The binder covered a mostly helical surface on a bacterial HD domain-containing protein, where a stretch of nonpolar side chains lay among lysines and glutamates. All structures and binding changes described here were computed, and none was observed experimentally.

Target sequence: MEITIDRMKHSLAVAKKMKELVSTDPKKNMCSPEDAFVLGLLHDIGYEFSSEQKEHANNGGLLLKEQGYKYWKEVYYHGIPQDEYDSPLLRLLNYVDMITGPTGEYVTVEQRIEDIAERYGEGSWQTEEAQKLATKILKYEE

Starting minibinder, 92 residues: QDFDFDFDFDEDTPEGIVINALKNKLTKITPSTKRLLKKILRLFKKLSKKQAEKAAKKAFRLVQKQAIKQSREGLSISELAEAATEIIENVQ

In silico complex, binder last:
């Protein structure tokens, strides 16, 4: 899939928010602010190497693994409701990615789920996976 | 062995000139990064919408490639973050 201007805006907004949270929230001190920024900047790199949306996280992670990027697993598993891998940085990335809209606007988790349901349909796999992921995100914030 | 997006575009086009200038800045350490970035951004503003979008996509890929390298080497990314922000804001 070809990268769009909106995808670039989204990636930058995720990068900025991750850096901000790591810098200012003592509960989110799991890496350097610069590492958080880079992870946000790179997290959607897999779209350009994927023919379908659901492939982008895995393909991005594998590309970054090949390049020797330290946090390739966080990219590989982001946006996926799964129990195989967990880290504080993956939790942060999933949260920030969830609250960052497709053009880089910051929204609530609830608003993001509504927007996804409008875009793909309430019964779509995108909406169902987003709802499962949102449940996990909200559980970890307890 | 560098992670390389294919940059098959004519370096003699207005967008190619801008991308080549940015590529040289991002791959070399210089003491005047801020001033040179402003010059590159002024060249971005002279591009047509279509040219600017082509240049922005290539610039974003260059920034990502450099970010992987600097993260792997433990180098500061402050100037890179500024470049990414300015590029995205100037193609709107």

At the start, binder helix 3 ran across target Ile3, Met8, Leu41 and Leu42, while helix 4 met target Leu12 and Phe37 and the N-terminal loop reached target Ile45 and Phe49. Each variant carried one swap in the reference, meaning the best binder up to that point, and was compared with it.

## Variant 1: Q64V

Gln64 in binder helix 3 hydrogen-bonded to the backbone of target Leu41 and rested against Leu42 and Ile45. In predicted binding, the Q64V variant was impaired. Valine kept both packing partners, but its side chain could not form the hydrogen bond, which probably accounted for the loss.

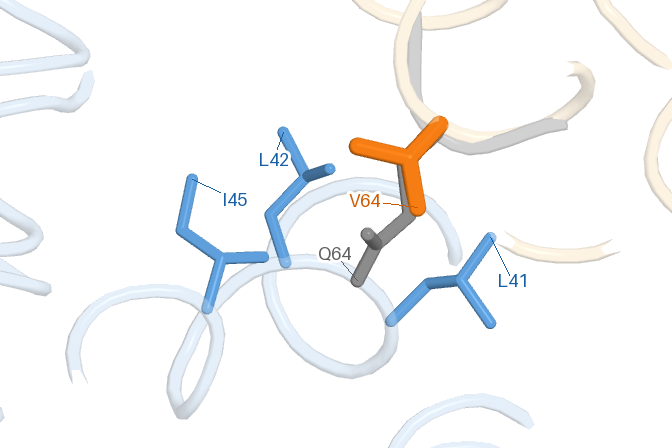
Q64V, with the old side chain in gray, the new one in orange and target Leu41, Leu42 and Ile45 in blue. The close-ups each come from a single predicted structure, whose polar contacts are dashed; a bond that most other predictions lack is treated as absent in the text.

## Variant 2: A84L

Ala84 in binder helix 4 only grazed target Leu12. With A84L, the binder was predicted to bind much more tightly, and this variant became the reference. Leu84 itself made no lasting target contact. Instead the pose shifted, bringing Pro14 of binder helix 1 onto target Ile5 and binder Ile17 onto target Met8 and Lys9, while the N-terminal loop lost contacts. The larger side chain may have acted indirectly, by changing how the binder's helices packed together.

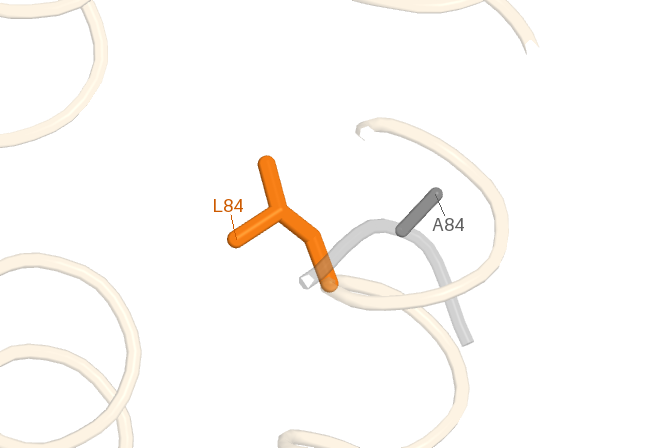
A84L, with the old binder overlaid on the new pose and no target residue near enough to draw.

## Variant 3: D12Q

Asp12, in the loop before binder helix 1, lay at the edge of contact with target Lys9. With D12Q, the binder was expected to bind far less avidly. Gln12 had no stable partner on the target, the pose moved, and binder Pro14 and Ile17 lost their contacts. The negative charge near the lysine may have helped to position helix 1.

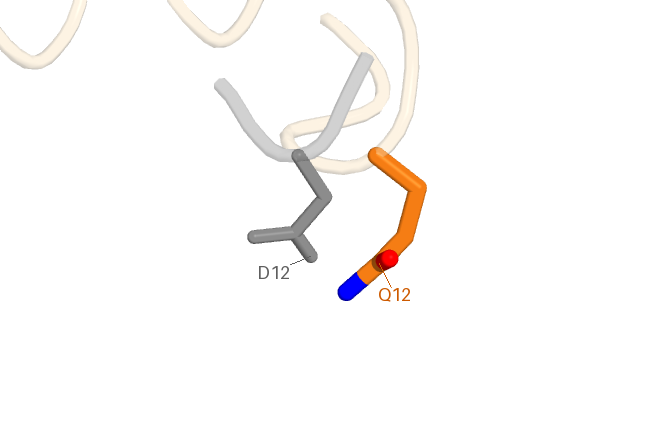
D12Q, with the old binder overlaid on the new pose and no target residue in range.

## Variant 4: I77V

Ile77 in binder helix 4 no longer had a steady target contact in the reference. For I77V, computed affinity fell sharply. The Val77 backbone hydrogen-bonded to target Glu34, and in a shifted pose binder Ala81 met target Phe37 while binder Pro14 and Ile17 disengaged. Contacts through helix 4 seemed a poor substitute for those through helix 1.

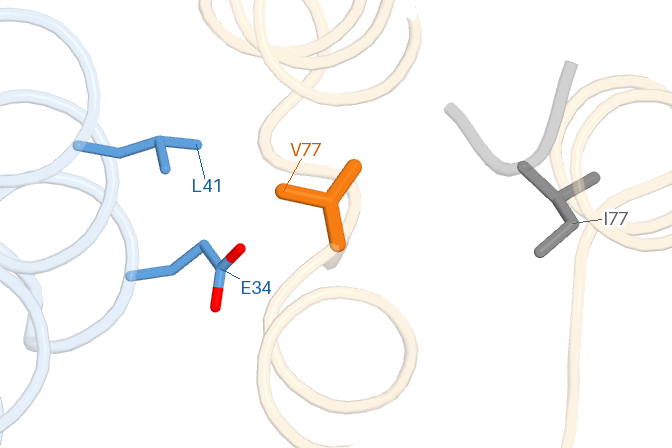
I77V beside target Glu34 and Leu41, with the old binder overlaid on the new pose.

## Variant 5: A21L

Ala21 in binder helix 1 scarcely reached target Leu12, Phe37 and Leu41. In modelled binding, the A21L variant was improved, and A21L/A84L became the reference. Leu21 settled against all three residues, suggesting that it filled a hydrophobic space that alanine had left open.

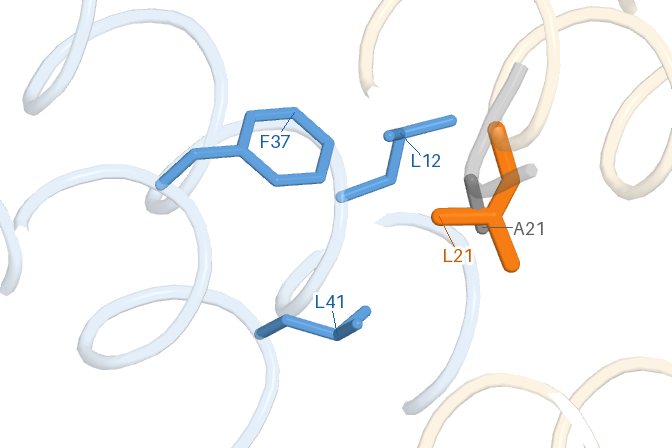
A21L with target Leu12, Phe37 and Leu41.

## Variant 6: Q1N

Gln1, at the binder's N terminus, had no persistent contact with the target. With Q1N, the binder was predicted to bind about as tightly, and the swap was not kept. Asn1 was equally uninvolved, as might be expected of a similar amide at a chain end.

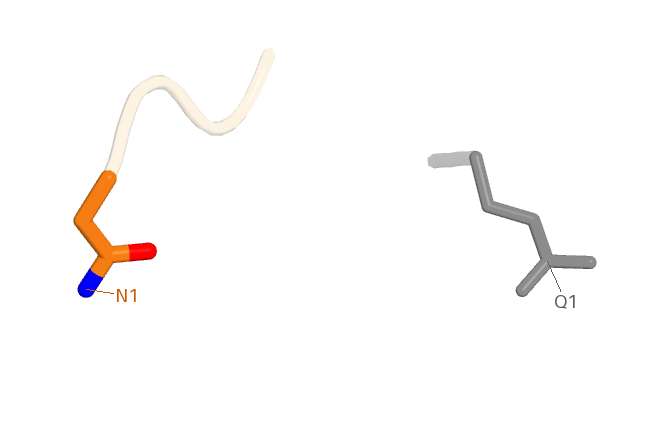
Q1N, with the old binder overlaid on the new pose and no target residue nearby.

## Variant 7: I77V

Binder Ile77 still lacked a steady target contact in the A21L/A84L reference. With I77V on this background, the binder was expected to bind much less avidly. The backbone hydrogen bond to target Glu34 reappeared, and binder Ile68 lost target Gln67. These small changes did not explain so large an effect, though the missing methyl group may have mattered within the binder.

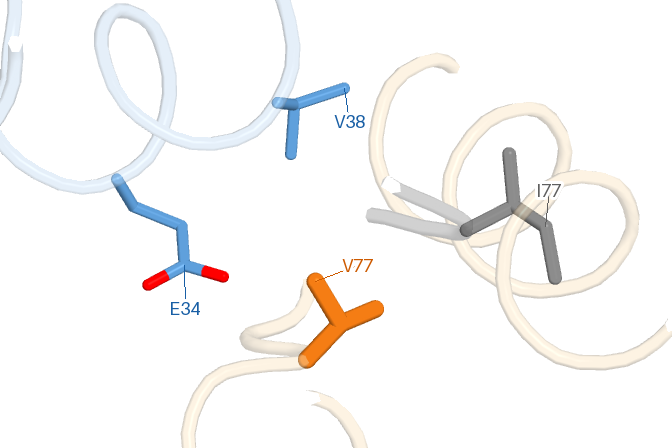
I77V beside target Glu34 and Val38, with the old binder overlaid on the new pose.

## Variant 8: T85D

Thr85 in binder helix 4 made no regular contact with the target. For T85D, computed affinity decreased relative to the reference. Asp85 made none either, yet binder Pro14 lost target Ile5, and binder Leu21 lost target Leu12 and Phe37. A charged residue with low helix propensity may have disturbed the packing that supported helix 1.

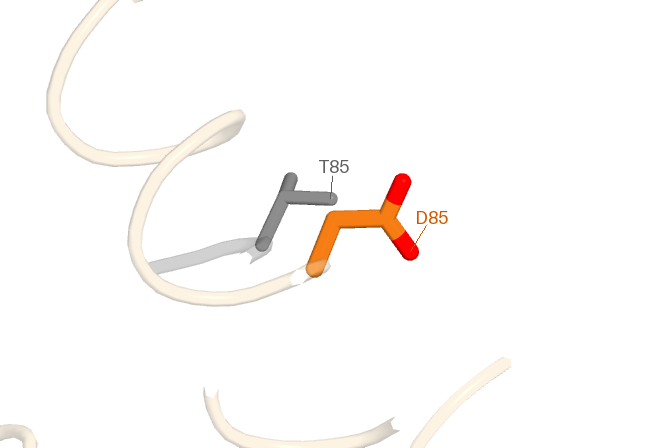
T85D, with no target residue close enough to show.

## Variant 9: L41K

The binder's own Leu41, in helix 2, had no stable target contact. In predicted binding, the L41K variant was impaired. The lysine did not engage the target, while binder Lys57 rearranged its contacts and binder Asp12 gained a salt bridge to target Lys9. The contacts gave no clear cause, but a charge in place of leucine could have unsettled the fold.

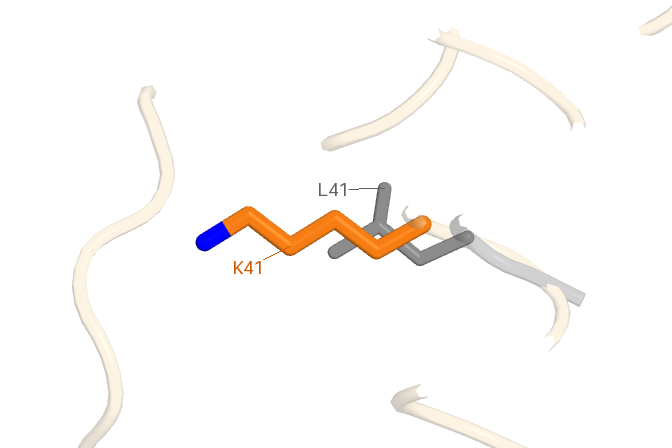
Binder swap L41K, with no target residue in range.

## Variant 10: I68V

Ile68 in binder helix 3 lay against target Leu42, Leu64 and Gln67. With I68V, the modelled binder held the target about as tightly, and the reference was retained. Val68 touched only target Leu42, so the other two contacts appeared dispensable.

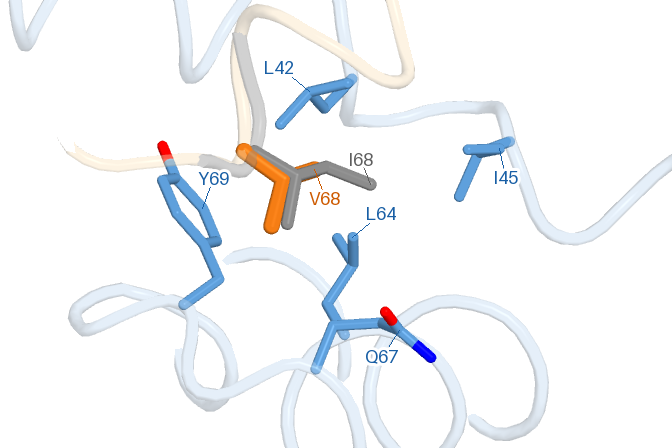
I68V with target Leu42, Ile45, Leu64, Gln67 and Tyr69.

## Variant 11: R61K

Arg61 in binder helix 3 formed a salt bridge with target Glu48. With R61K, the binder was expected to bind much as before, and the swap was not carried forward. Lys61 preserved the bridge and also touched target Ile3, suggesting that either positive side chain could serve.

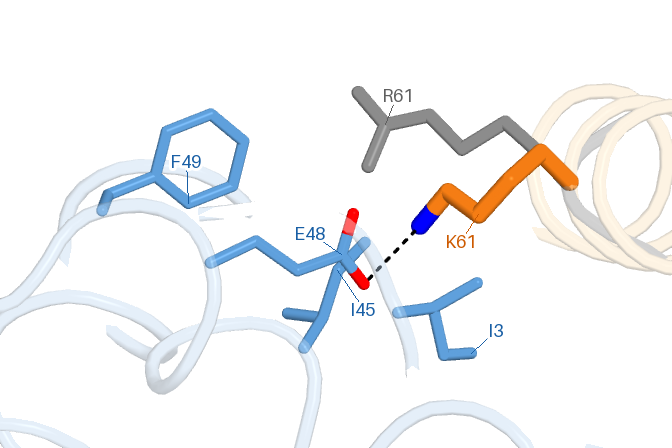
R61K with target Ile3, Ile45, Glu48 and Phe49.

## Variant 12: F60M

Phe60 in binder helix 3 sat among target Ile3, Met8, Ser11 and Leu41. For F60M, computed affinity dropped far below that of the reference. The complex could not be modelled reliably, so no contacts were assigned to Met60. A flexible methionine probably could not replace the broad, rigid ring in this largely nonpolar site.

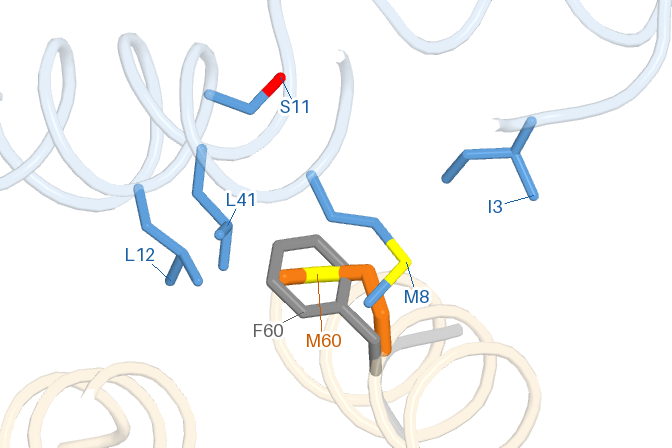
F60M with target Ile3, Met8, Ser11, Leu12 and Leu41.

## Variant 13: N20H

Asn20 in binder helix 1 leaned on target Leu12. In predicted binding, the N20H variant was severely impaired. His20 kept that contact, and binder Glu11 gained a salt bridge to target Lys16, but binder Pro14 and Lys25 lost target Ile5 and Phe37, respectively. The bulkier ring may have kept helix 1 from seating fully.

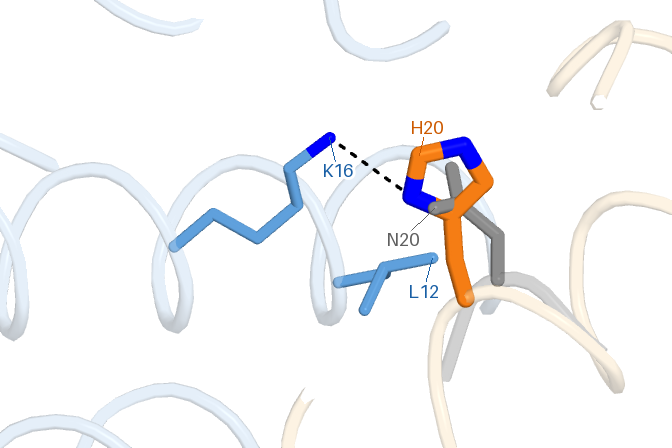
N20H with target Leu12 and Lys16.

## Variant 14: I17R

Ile17 in binder helix 1 nestled against target Met8 and Lys9. With I17R, the binder was predicted to bind far less tightly. Arg17 touched target Lys9 and Leu12 but not Met8, and placed its positive charge near that of the lysine. Repulsion and lost hydrophobic packing were the likely causes.

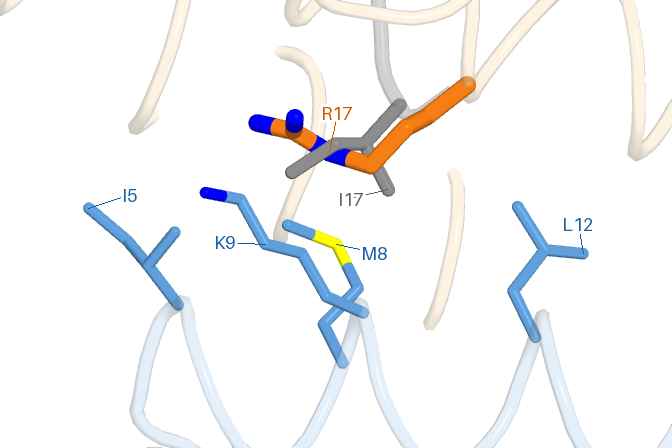
I17R with target Ile5, Met8, Lys9 and Leu12.

## Variant 15: E53Y

Glu53 in binder helix 3 rested on target Ile5. With E53Y, the binder was expected to bind much less avidly. Tyr53 kept the contact and hydrogen-bonded to the backbone of target Ile3, but the pose changed and binder Pro14 and Ile17 came away. Either the added bulk or the lost charge could have been responsible.

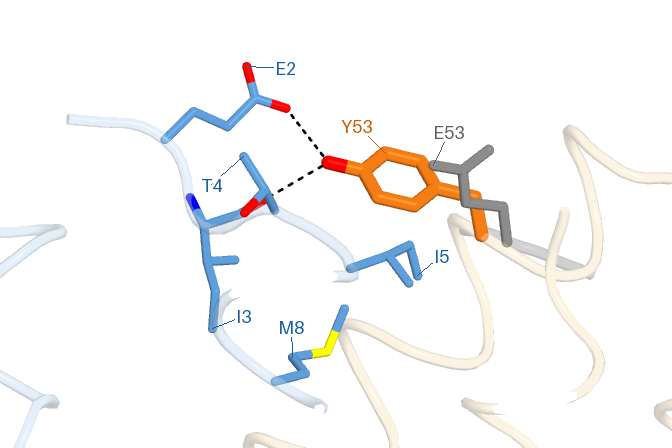
E53Y with target Glu2, Ile3, Thr4, Ile5 and Met8.

## Variant 16: E53Q

Binder Glu53, next to target Ile5, was here replaced by a neutral residue of similar size. For E53Q, computed affinity decreased greatly. Gln53 made no steady target contact. Because both swaps at this position removed the carboxylate, its charge probably mattered, although Glu53 had shown no salt bridge to the target.

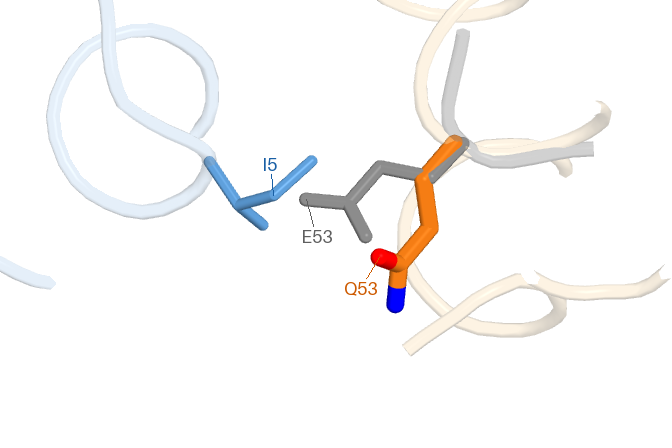
E53Q with target Ile5.

## Variant 17: N20M

Binder Asn20, in contact with target Leu12, was exchanged for a longer, nonpolar residue. In modelled binding, the N20M variant was impaired. Met20 still touched the leucine, but binder Leu21 lost target Phe37, and binder Asn24 lost both its contact with target Lys16 and its backbone hydrogen bond to target Lys19. As with histidine, a larger side chain seemed to dislodge neighbouring contacts.

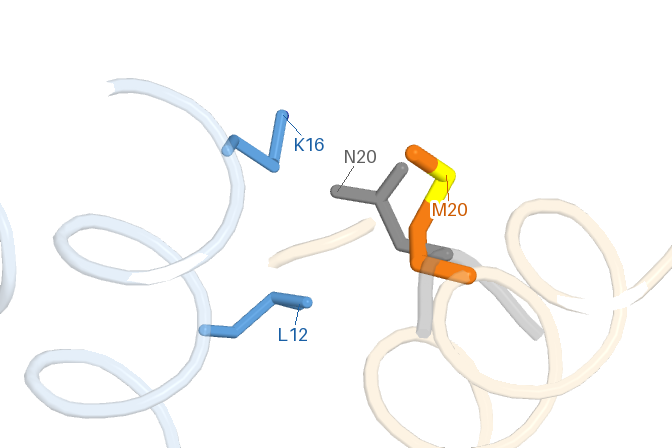
N20M with target Leu12 and Lys16.

## Variant 18: D12N

Binder Asp12, which just brushed target Lys9, was changed to its corresponding amide. With D12N, the binder was predicted to bind much less tightly. Asn12 had no stable target contact, and the pose shifted, releasing binder Pro14 and Ile17 and returning the N-terminal loop to target Ile45 and Phe49. Together with D12Q, this pointed to charge rather than size as the important property.

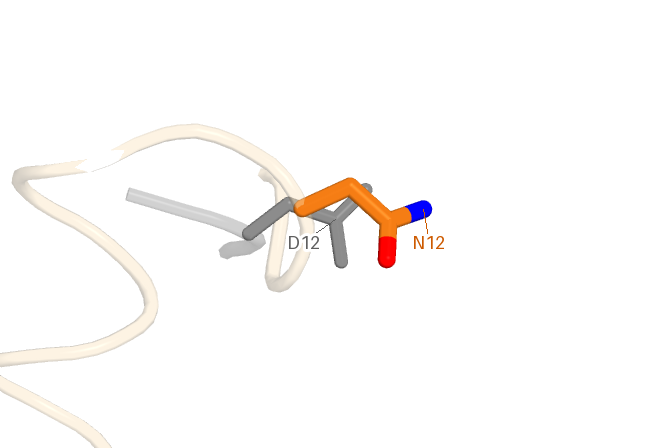
D12N, with the old binder overlaid on the new pose and no target residue near enough to draw.

## Final design and target preferences

The best design was A21L/A84L. It had a confidently modelled interface and was predicted to bind far better than the starting binder.

Final sequence: QDFDFDFDFDEDTPEGIVINLLKNKLTKITPSTKRLLKKILRLFKKLSKKQAEKAAKKAFRLVQKQAIKQSREGLSISELAEALTEIIENVQ

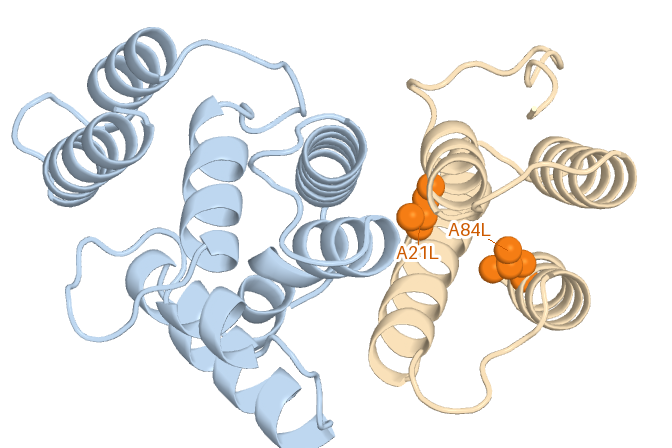
The final complex, with the target in pale blue, the binder in pale orange and the changed side chains, Leu21 and Leu84, as orange spheres.

The predictions favored an interface carried by binder helices 1 and 3. At its centre they preferred an aromatic ring at binder position 60, against target Ile3, Met8 and Leu41, with aliphatic side chains at position 17, against target Met8 and Lys9, and position 21, against target Leu12, Phe37 and Leu41. Around this core they favored binder Gln64 for its hydrogen bond to the target backbone, a compact Asn20, and acidic residues at positions 12 and 53. Arginine or lysine served at binder position 61, opposite target Glu48, as did isoleucine or valine at position 68. Binder Leu84 and Ile77 were preferred despite making no steady target contact.

The predictions disfavored a positive charge at binder position 17, larger residues at 20, loss of the ring at 60, neutral replacements at 12 or 53, and the charges tried at 41 and 85. A new hydrogen bond or salt bridge did not compensate when helix 1 lost contacts with the target.